# A minibinder against a YitH acetyltransferase domain

The starting design was a 63-residue minibinder set against a YitH acetyltransferase (GNAT) domain-containing protein from Cyanobacteriota. Every structure and outcome described here was predicted, and none was measured.

Target sequence: MLSETHYSLRSRQDGQYLVARLRKGETETPAQYILLFKESYDALSYLNAHARDLANNFAVETLSGTQLKSLMQRWGFQGIGLVTEPLEPRVQFLVYERGFNL

Starting binder sequence: LKIKNKYPVKSFSVIAKNEKEYDKKVKEVLEEVEKISKEAGEKIGAFFVGSGKYNSIIHAVRN

The predicted pose of the binder on its target:
Amino acid sequence: MLSETHYSLRSRQDGQYLVARLRKGETETPAQYILLFKESYDALSYLNAHARDLANNFAVETLSGTQLKSLMQRWGFQGIGLVTEPLEPRVQFLVYERGFNL
Amino acid sequence: LKIKNKYPVKSFSVIAKNEKEYDKKVKEVLEEVEKISKEAGEKIGAFFVGSGKYNSIIHAVRN
Repeated sequence: MLSETHYSLRSRQDGQYLVARLRKGETETPAQYILLFKESYDALSYLNAHARDLANNFAVETLSGTQLKSLMQRWGFQGIGLVTEPLEPRVQFLVYERGFNL
Repeated sequence: LKIKNKYPVKSFSVIAKNEKEYDKKVKEVLEEVEKISKEAGEKIGAFFVGSGKYNSIIHAVRN
């Protein structure tokens, strides 16, 4: 699954990736999960449905499995949020564990 | 790896110029989520999506 090419959304303004922030506890910084889409049109649908005012600020970026692995290491995301149905939305969260796994 | 599924209810957009405005708008959204939870008689939570400061999409979901 994660070895396949995916699509992410990256801000044209500051280069940050669109992430989900999940609260772990009252006193902890929320965990950040990079949002990934199976197809570029899913990413566009998500923006148009939920962030129309911001849609022009984002570019769709293609990520191979190798690029995703490198990005997870460099950016320190706690996992991924795979958007399986962009309009609802439905998101599957996969938690990254330390080591050479994901 | 853990997989956590969420069931959607409603989405909100927050756009702000500074932290004070952002915090105020987020508070208003979370109060609305709590109102929806109360009216539905269900526990409704929220998760945030954003890329930087002061912009968020807030998805209200049932667990």

Three binder strands met the target. Strand 1 formed backbone hydrogen bonds from K2 and K4 to target V95 and F93, and strand 2 did the same from F48 and G50 to target R21 and V19. Among the strand 2 side chains, F47 lay against target L22 and F93, and V49 against target L18, A20 and L35. Strand 3 presented I57 and H59 to the target helix bearing Y46 and H50.

Each mutant was made from the current lead, the best design up to that point, and compared with it. Residues belong to the binder unless marked as the target's.

## The paired strands

The first mutant carried K4I, at a lysine whose only contact was its backbone hydrogen bond to target F93. It ranked higher than the starting design and became the current lead. I4 kept that bond and also rested against target V95, while the neighbouring N5 gained a hydrogen bond to target Q92. Isoleucine is β-branched and favors strands, so it probably steadied the pairing as well as giving the valine a nonpolar partner.

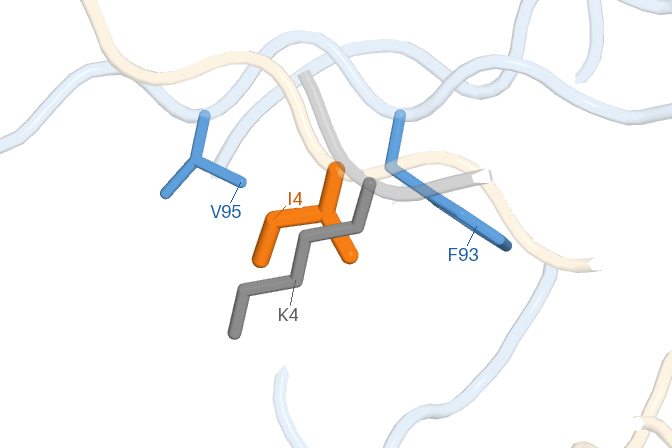
K4I beside target F93 and V95, with the old side chain in gray, the new one in orange and target residues in blue. Dashes in these pictures mark polar contacts in a single prediction; a bond that most other predictions lack is treated as absent in the text.

G50L added a side chain to the glycine whose backbone bonded to target V19. The ranking was about the same, and the edit was not kept. L50 preserved the bond and leaned on target V19, but S51 lost touch with target Q16, L18 and F58. The gain and the loss may have cancelled out.

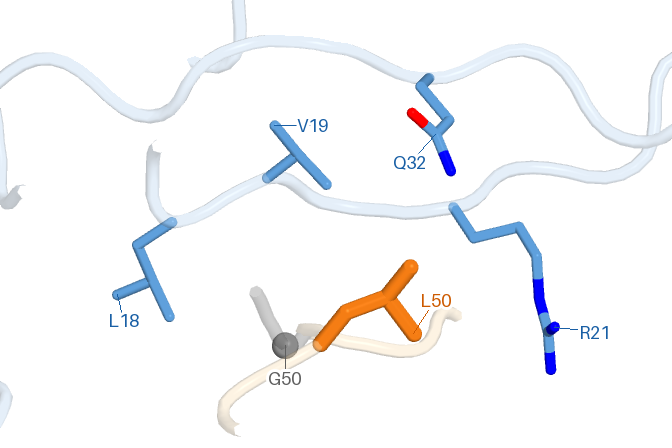
G50L with target L18, V19, R21 and Q32.

V49L lengthened a valine that, in the current lead, sat among target L18, A20, L35 and Y46. This mutant ranked far lower, so valine stayed. L49 reached target V19, A20 and L35 but left target L18 and Y46. On strand 1, S11 and S13 found new partners while L1, I3 and N5 lost contacts. The site seemed fitted to a compact, β-branched residue, with leucine forcing adjustments across the interface.

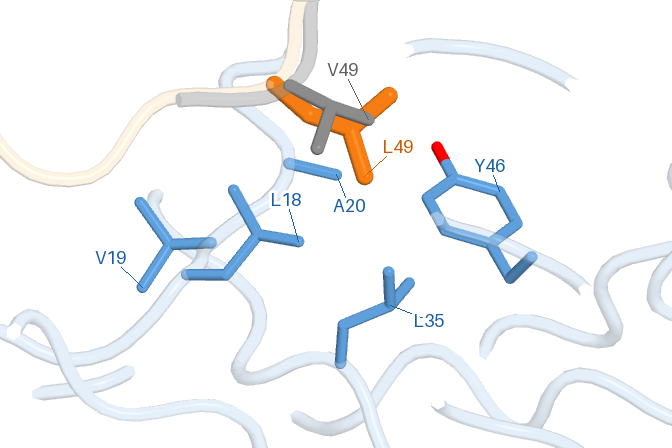
V49L among target L18, V19, A20, L35 and Y46.

## The target helix and the sheet beside it

H59L replaced a histidine that hydrogen-bonded to target Y46 and nestled against target Y46, H50 and P89. It ranked far lower and was dropped. The prediction could not place this binder reliably, so there were no new contacts to interpret. Leucine has neither a ring nor a side-chain hydrogen-bonding group, and either loss could have mattered.

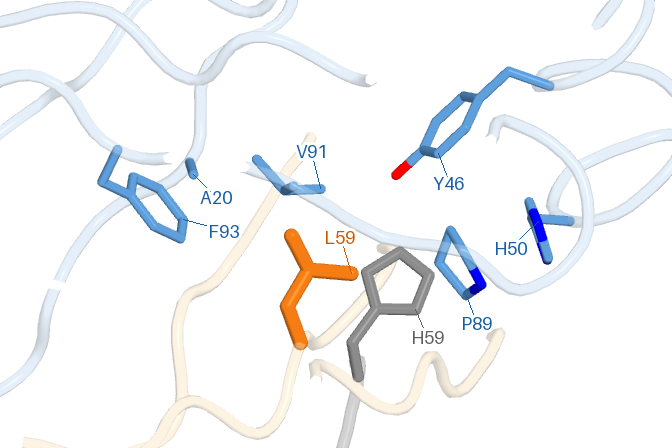
H59L with nearby target residues, including Y46, H50 and P89.

F47Y put a hydroxyl on the ring that touched target A20, L22, V91 and F93. The mutant ranked higher, making K4I+F47Y the current lead. Y47 still lay against target A20, L22 and F93, and K2 now leaned on target V95, although N5, K6 and Y7 lost contacts with target Q92, V91 and R90, respectively. Tyrosine preserved an aromatic face for this nonpolar patch, but no new hydrogen bond to the target appeared, and the contacts did not explain the gain.

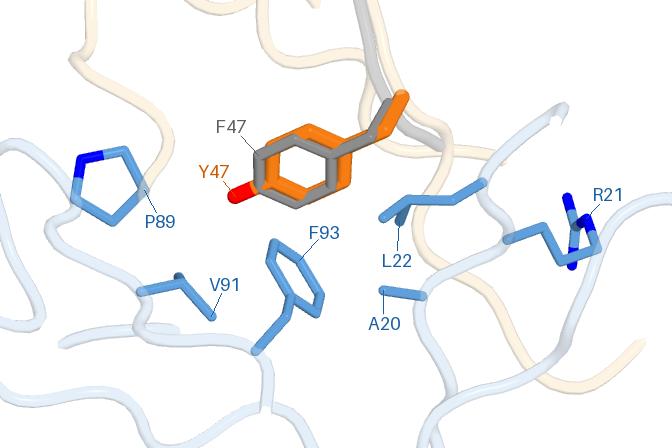
F47Y with surrounding target residues, including A20, L22, V91 and F93.

On strand 3, N55R changed an asparagine resting on target L54. The mutant ranked level with the current lead, which was retained. R55 touched the same leucine and nothing more, so its length and charge apparently found no use.

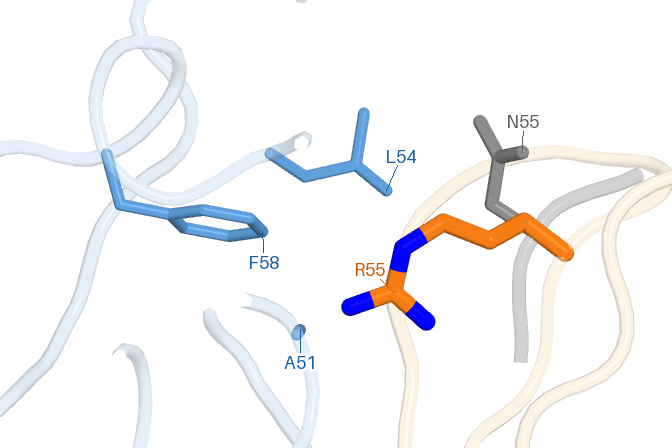
N55R near target A51, L54 and F58.

G50M returned to the glycine paired with the backbone of target V19. It made no real difference to the ranking, and glycine remained. M50 held the backbone bond and lay along target R21, while V49 lost target Y46 and S51 lost target Q16 and L18. As with leucine, a side chain here seemed to gain its contact at its neighbours' expense.

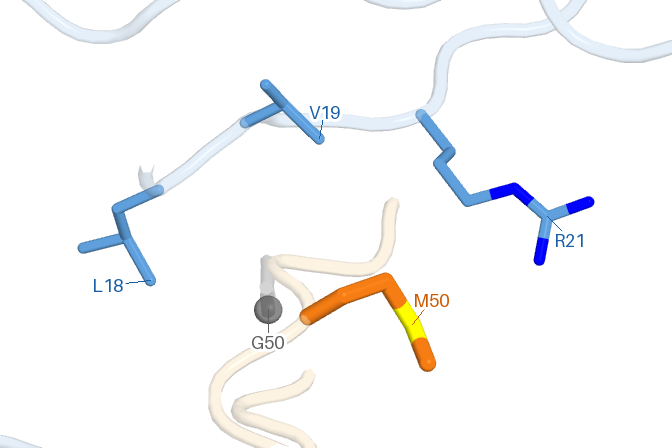
G50M with target L18, V19 and R21.

Y47R exchanged the ring lying against target A20, L22 and F93 for a flexible, charged chain. The result ranked far lower, and tyrosine was kept. R47 found no lasting partner, and the binder shifted. S11 and S13 gained hydrogen bonds to target H50 and D53, but K2 lost its pairing with target V95 and I3 lost target Q92. The nonpolar patch probably needed a large hydrophobic surface, which both phenylalanine and tyrosine had supplied.

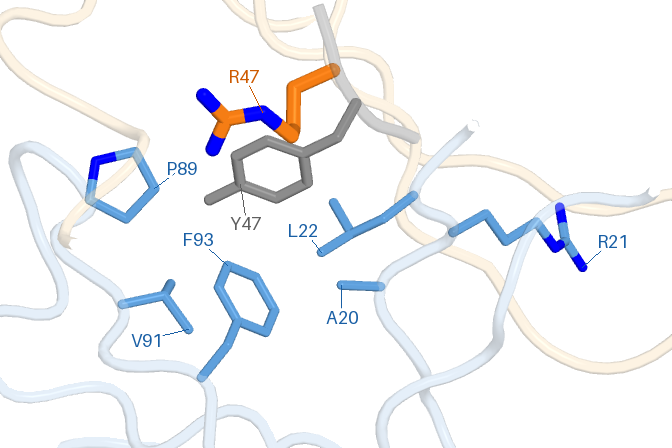
Y47R with surrounding target residues, including A20, L22 and F93.

I57R altered the isoleucine that spanned target Y46, H50 and A51. It ranked about even with the current lead and was not adopted. R57 touched only target H50, now with a hydrogen bond, and N5, K6 and Y7 regained their contacts with target Q92, V91 and R90. These gains may have offset the smaller nonpolar footprint.

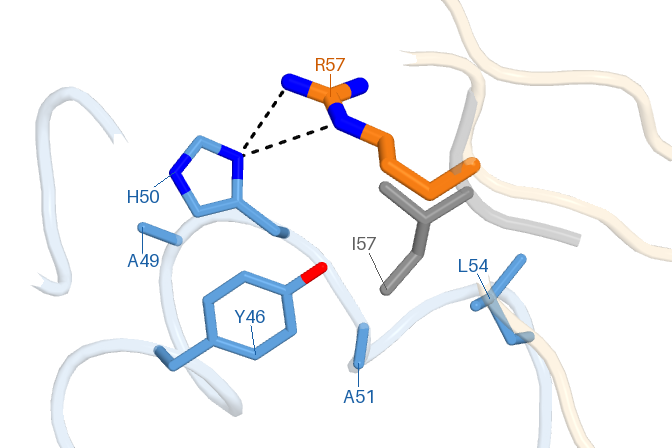
I57R facing target Y46, A49, H50, A51 and L54.

H59K put lysine in place of the histidine that bonded to target Y46 and also touched target H50 and P89. The mutant ranked far lower and was set aside. K59 reached only target P89. Elsewhere, K2, I15 and V49 lost contacts, while N5, K6 and Y7 gained some. Since neither leucine nor lysine could stand in, the site probably depended on histidine's combination of a flat ring and a well-placed hydrogen bond.

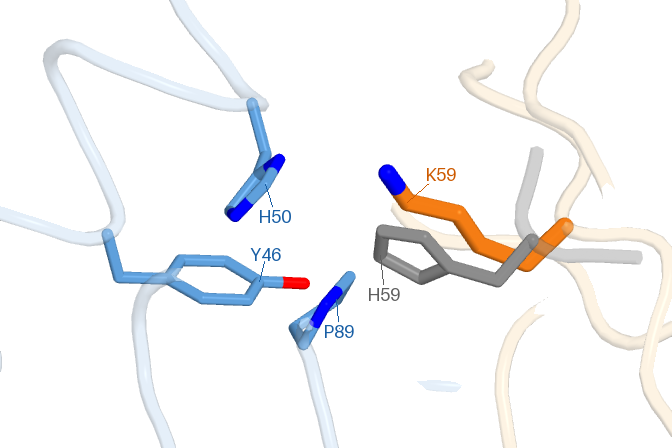
H59K with target Y46, H50 and P89.

## The binder's N-terminus and the end of strand 2

L1E placed an acidic residue at the N-terminus, where leucine had touched target L94 and Y96. The ranking hardly moved, and the current lead stood. E1 made no consistent contact, while Y7 came to rest on target R90. The terminal leucine's contacts appeared to be dispensable.

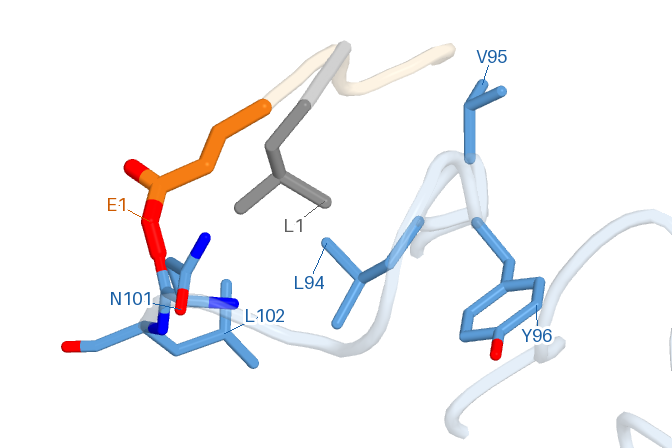
L1E near target L94, V95, Y96, N101 and L102.

S51L enlarged a serine that sat against target Q16, L18 and F58. This mutant ranked higher, and the current lead became K4I+F47Y+S51L. L51 settled against target A51, L54 and F58, although V49 lost target Y46 and G50 lost its backbone bond to target V19. Leucine likely covered this nonpolar patch better than a small polar residue could, by enough to outweigh those losses.

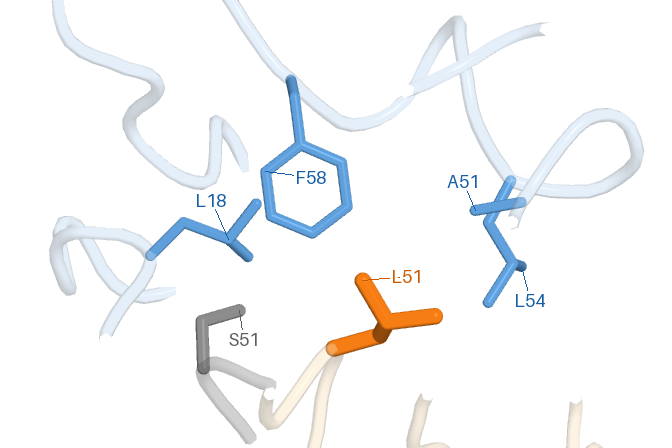
S51L with target L18, A51, L54 and F58, the old binder overlaid on the new pose.

## Strand 1 and the interface rim

K6R swapped one basic residue for another where the lysine lay against target F93. The mutant ranked about the same and was not carried forward. R6 only grazed target L22, R23 and V91, which suggested that the lysine's contact had contributed little.

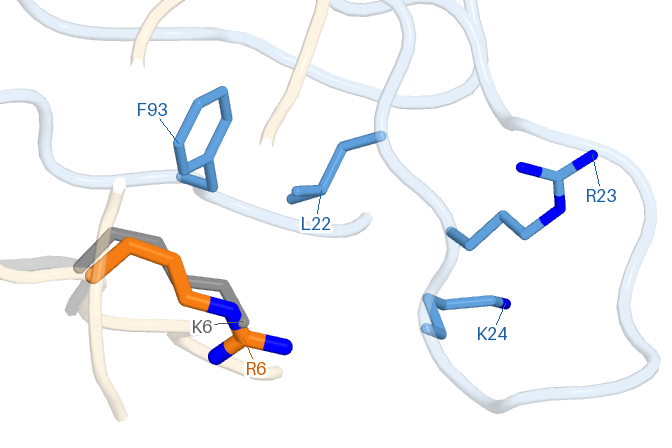
K6R near target L22, R23, K24 and F93.

S56E introduced a negative charge at a strand 3 serine that just brushed target R21. With the ranking essentially unchanged, serine stayed. E56 did form a salt bridge with target R21, but the cost of drawing both charges away from water may have used up the benefit.

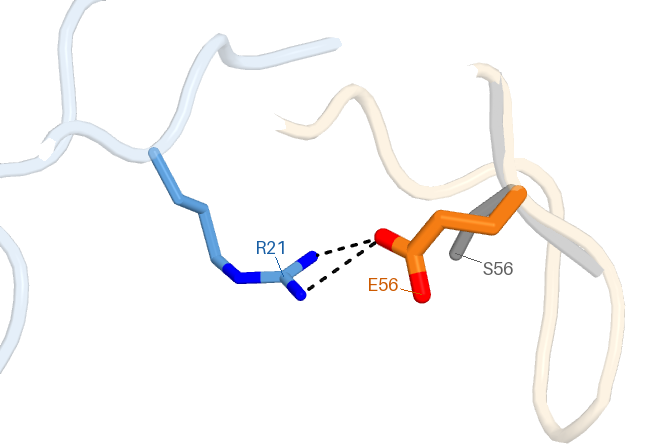
S56E opposite target R21.

N5Y placed a ring where asparagine had made only glancing contact with target V91 and Q92. It ranked alongside the current lead without replacing it. Y5 lay against target Q92, a polar partner that probably offered little nonpolar surface to bury.

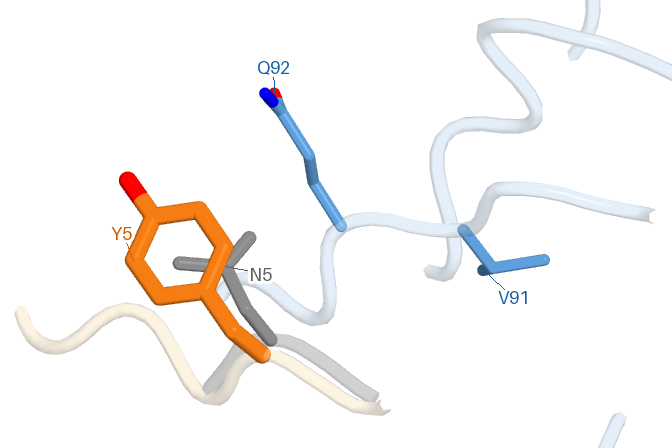
N5Y with target V91 and Q92.

S11M extended a serine that scarcely reached target H50, E88 and P89. It ranked far lower and was discarded. M11 pressed against target H50 and P89, while H59 lost target H50, K2 lost its packing against target V95, and I15 lost target D53. Methionine may have crowded the site used by H59, disturbing more than it added.

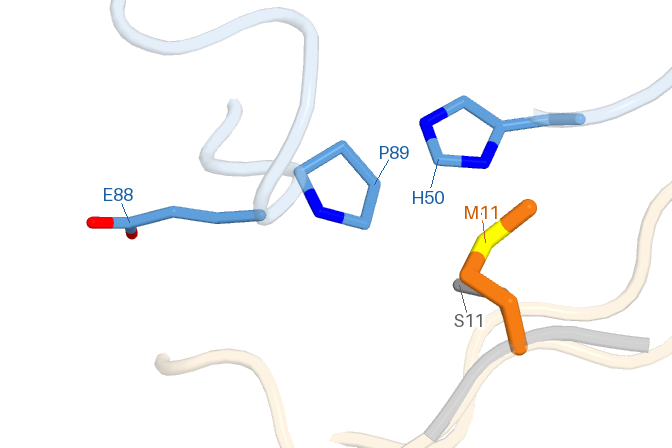
S11M beside target H50, E88 and P89.

L1F put an aromatic ring in place of the leucine touching target L94 and Y96. The mutant ranked about level, and leucine remained. F1 spread across target L2, L94, V95 and Y96. Neither removing nor adding contacts here had shifted the ranking appreciably, so this terminal position probably bore little of the interface.

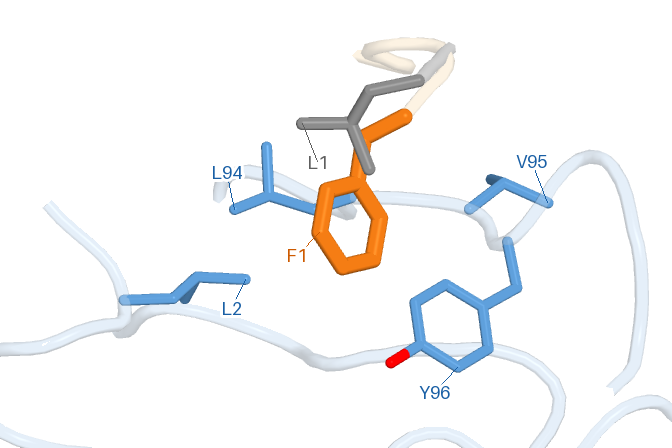
L1F with target L2, L94, V95 and Y96.

## The interface as a whole

The best design was K4I+F47Y+S51L. It ranked far higher than the starting design, and its interface was predicted with confidence.

Final binder sequence: LKIINKYPVKSFSVIAKNEKEYDKKVKEVLEEVEKISKEAGEKIGAYFVGLGKYNSIIHAVRN

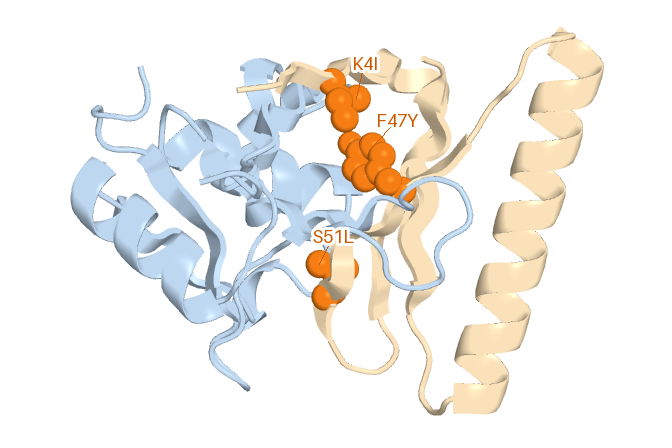
The whole final complex, with the target in pale blue, the binder in pale orange and the side chains that differ from the start as orange spheres.

The predictions favored a binder that paired its backbone with two target strands, at target F93 and V95 and at target R21, and supported that pairing with well-fitted side chains. Position 4 did better with a nonpolar, β-branched isoleucine beside target V95. Position 47 called for an aromatic ring against target A20, L22 and F93, with tyrosine ahead of phenylalanine. Position 49 suited a compact valine, and position 51 a leucine reaching target A51, L54 and F58. Histidine at position 59, hydrogen-bonded to target Y46, tolerated neither replacement tried.

The changes to avoid, by the same predictions, were arginine in place of the ring at 47, the larger leucine at 49, loss of the histidine at 59, and a long side chain at 11 next to that histidine's site. The edits tried at positions 1, 5, 6, 50, 55, 56 and 57 made little difference, even when they added a hydrogen bond or a salt bridge. Predicted binding appeared to depend more on the fit of a few side chains than on extra contacts around them.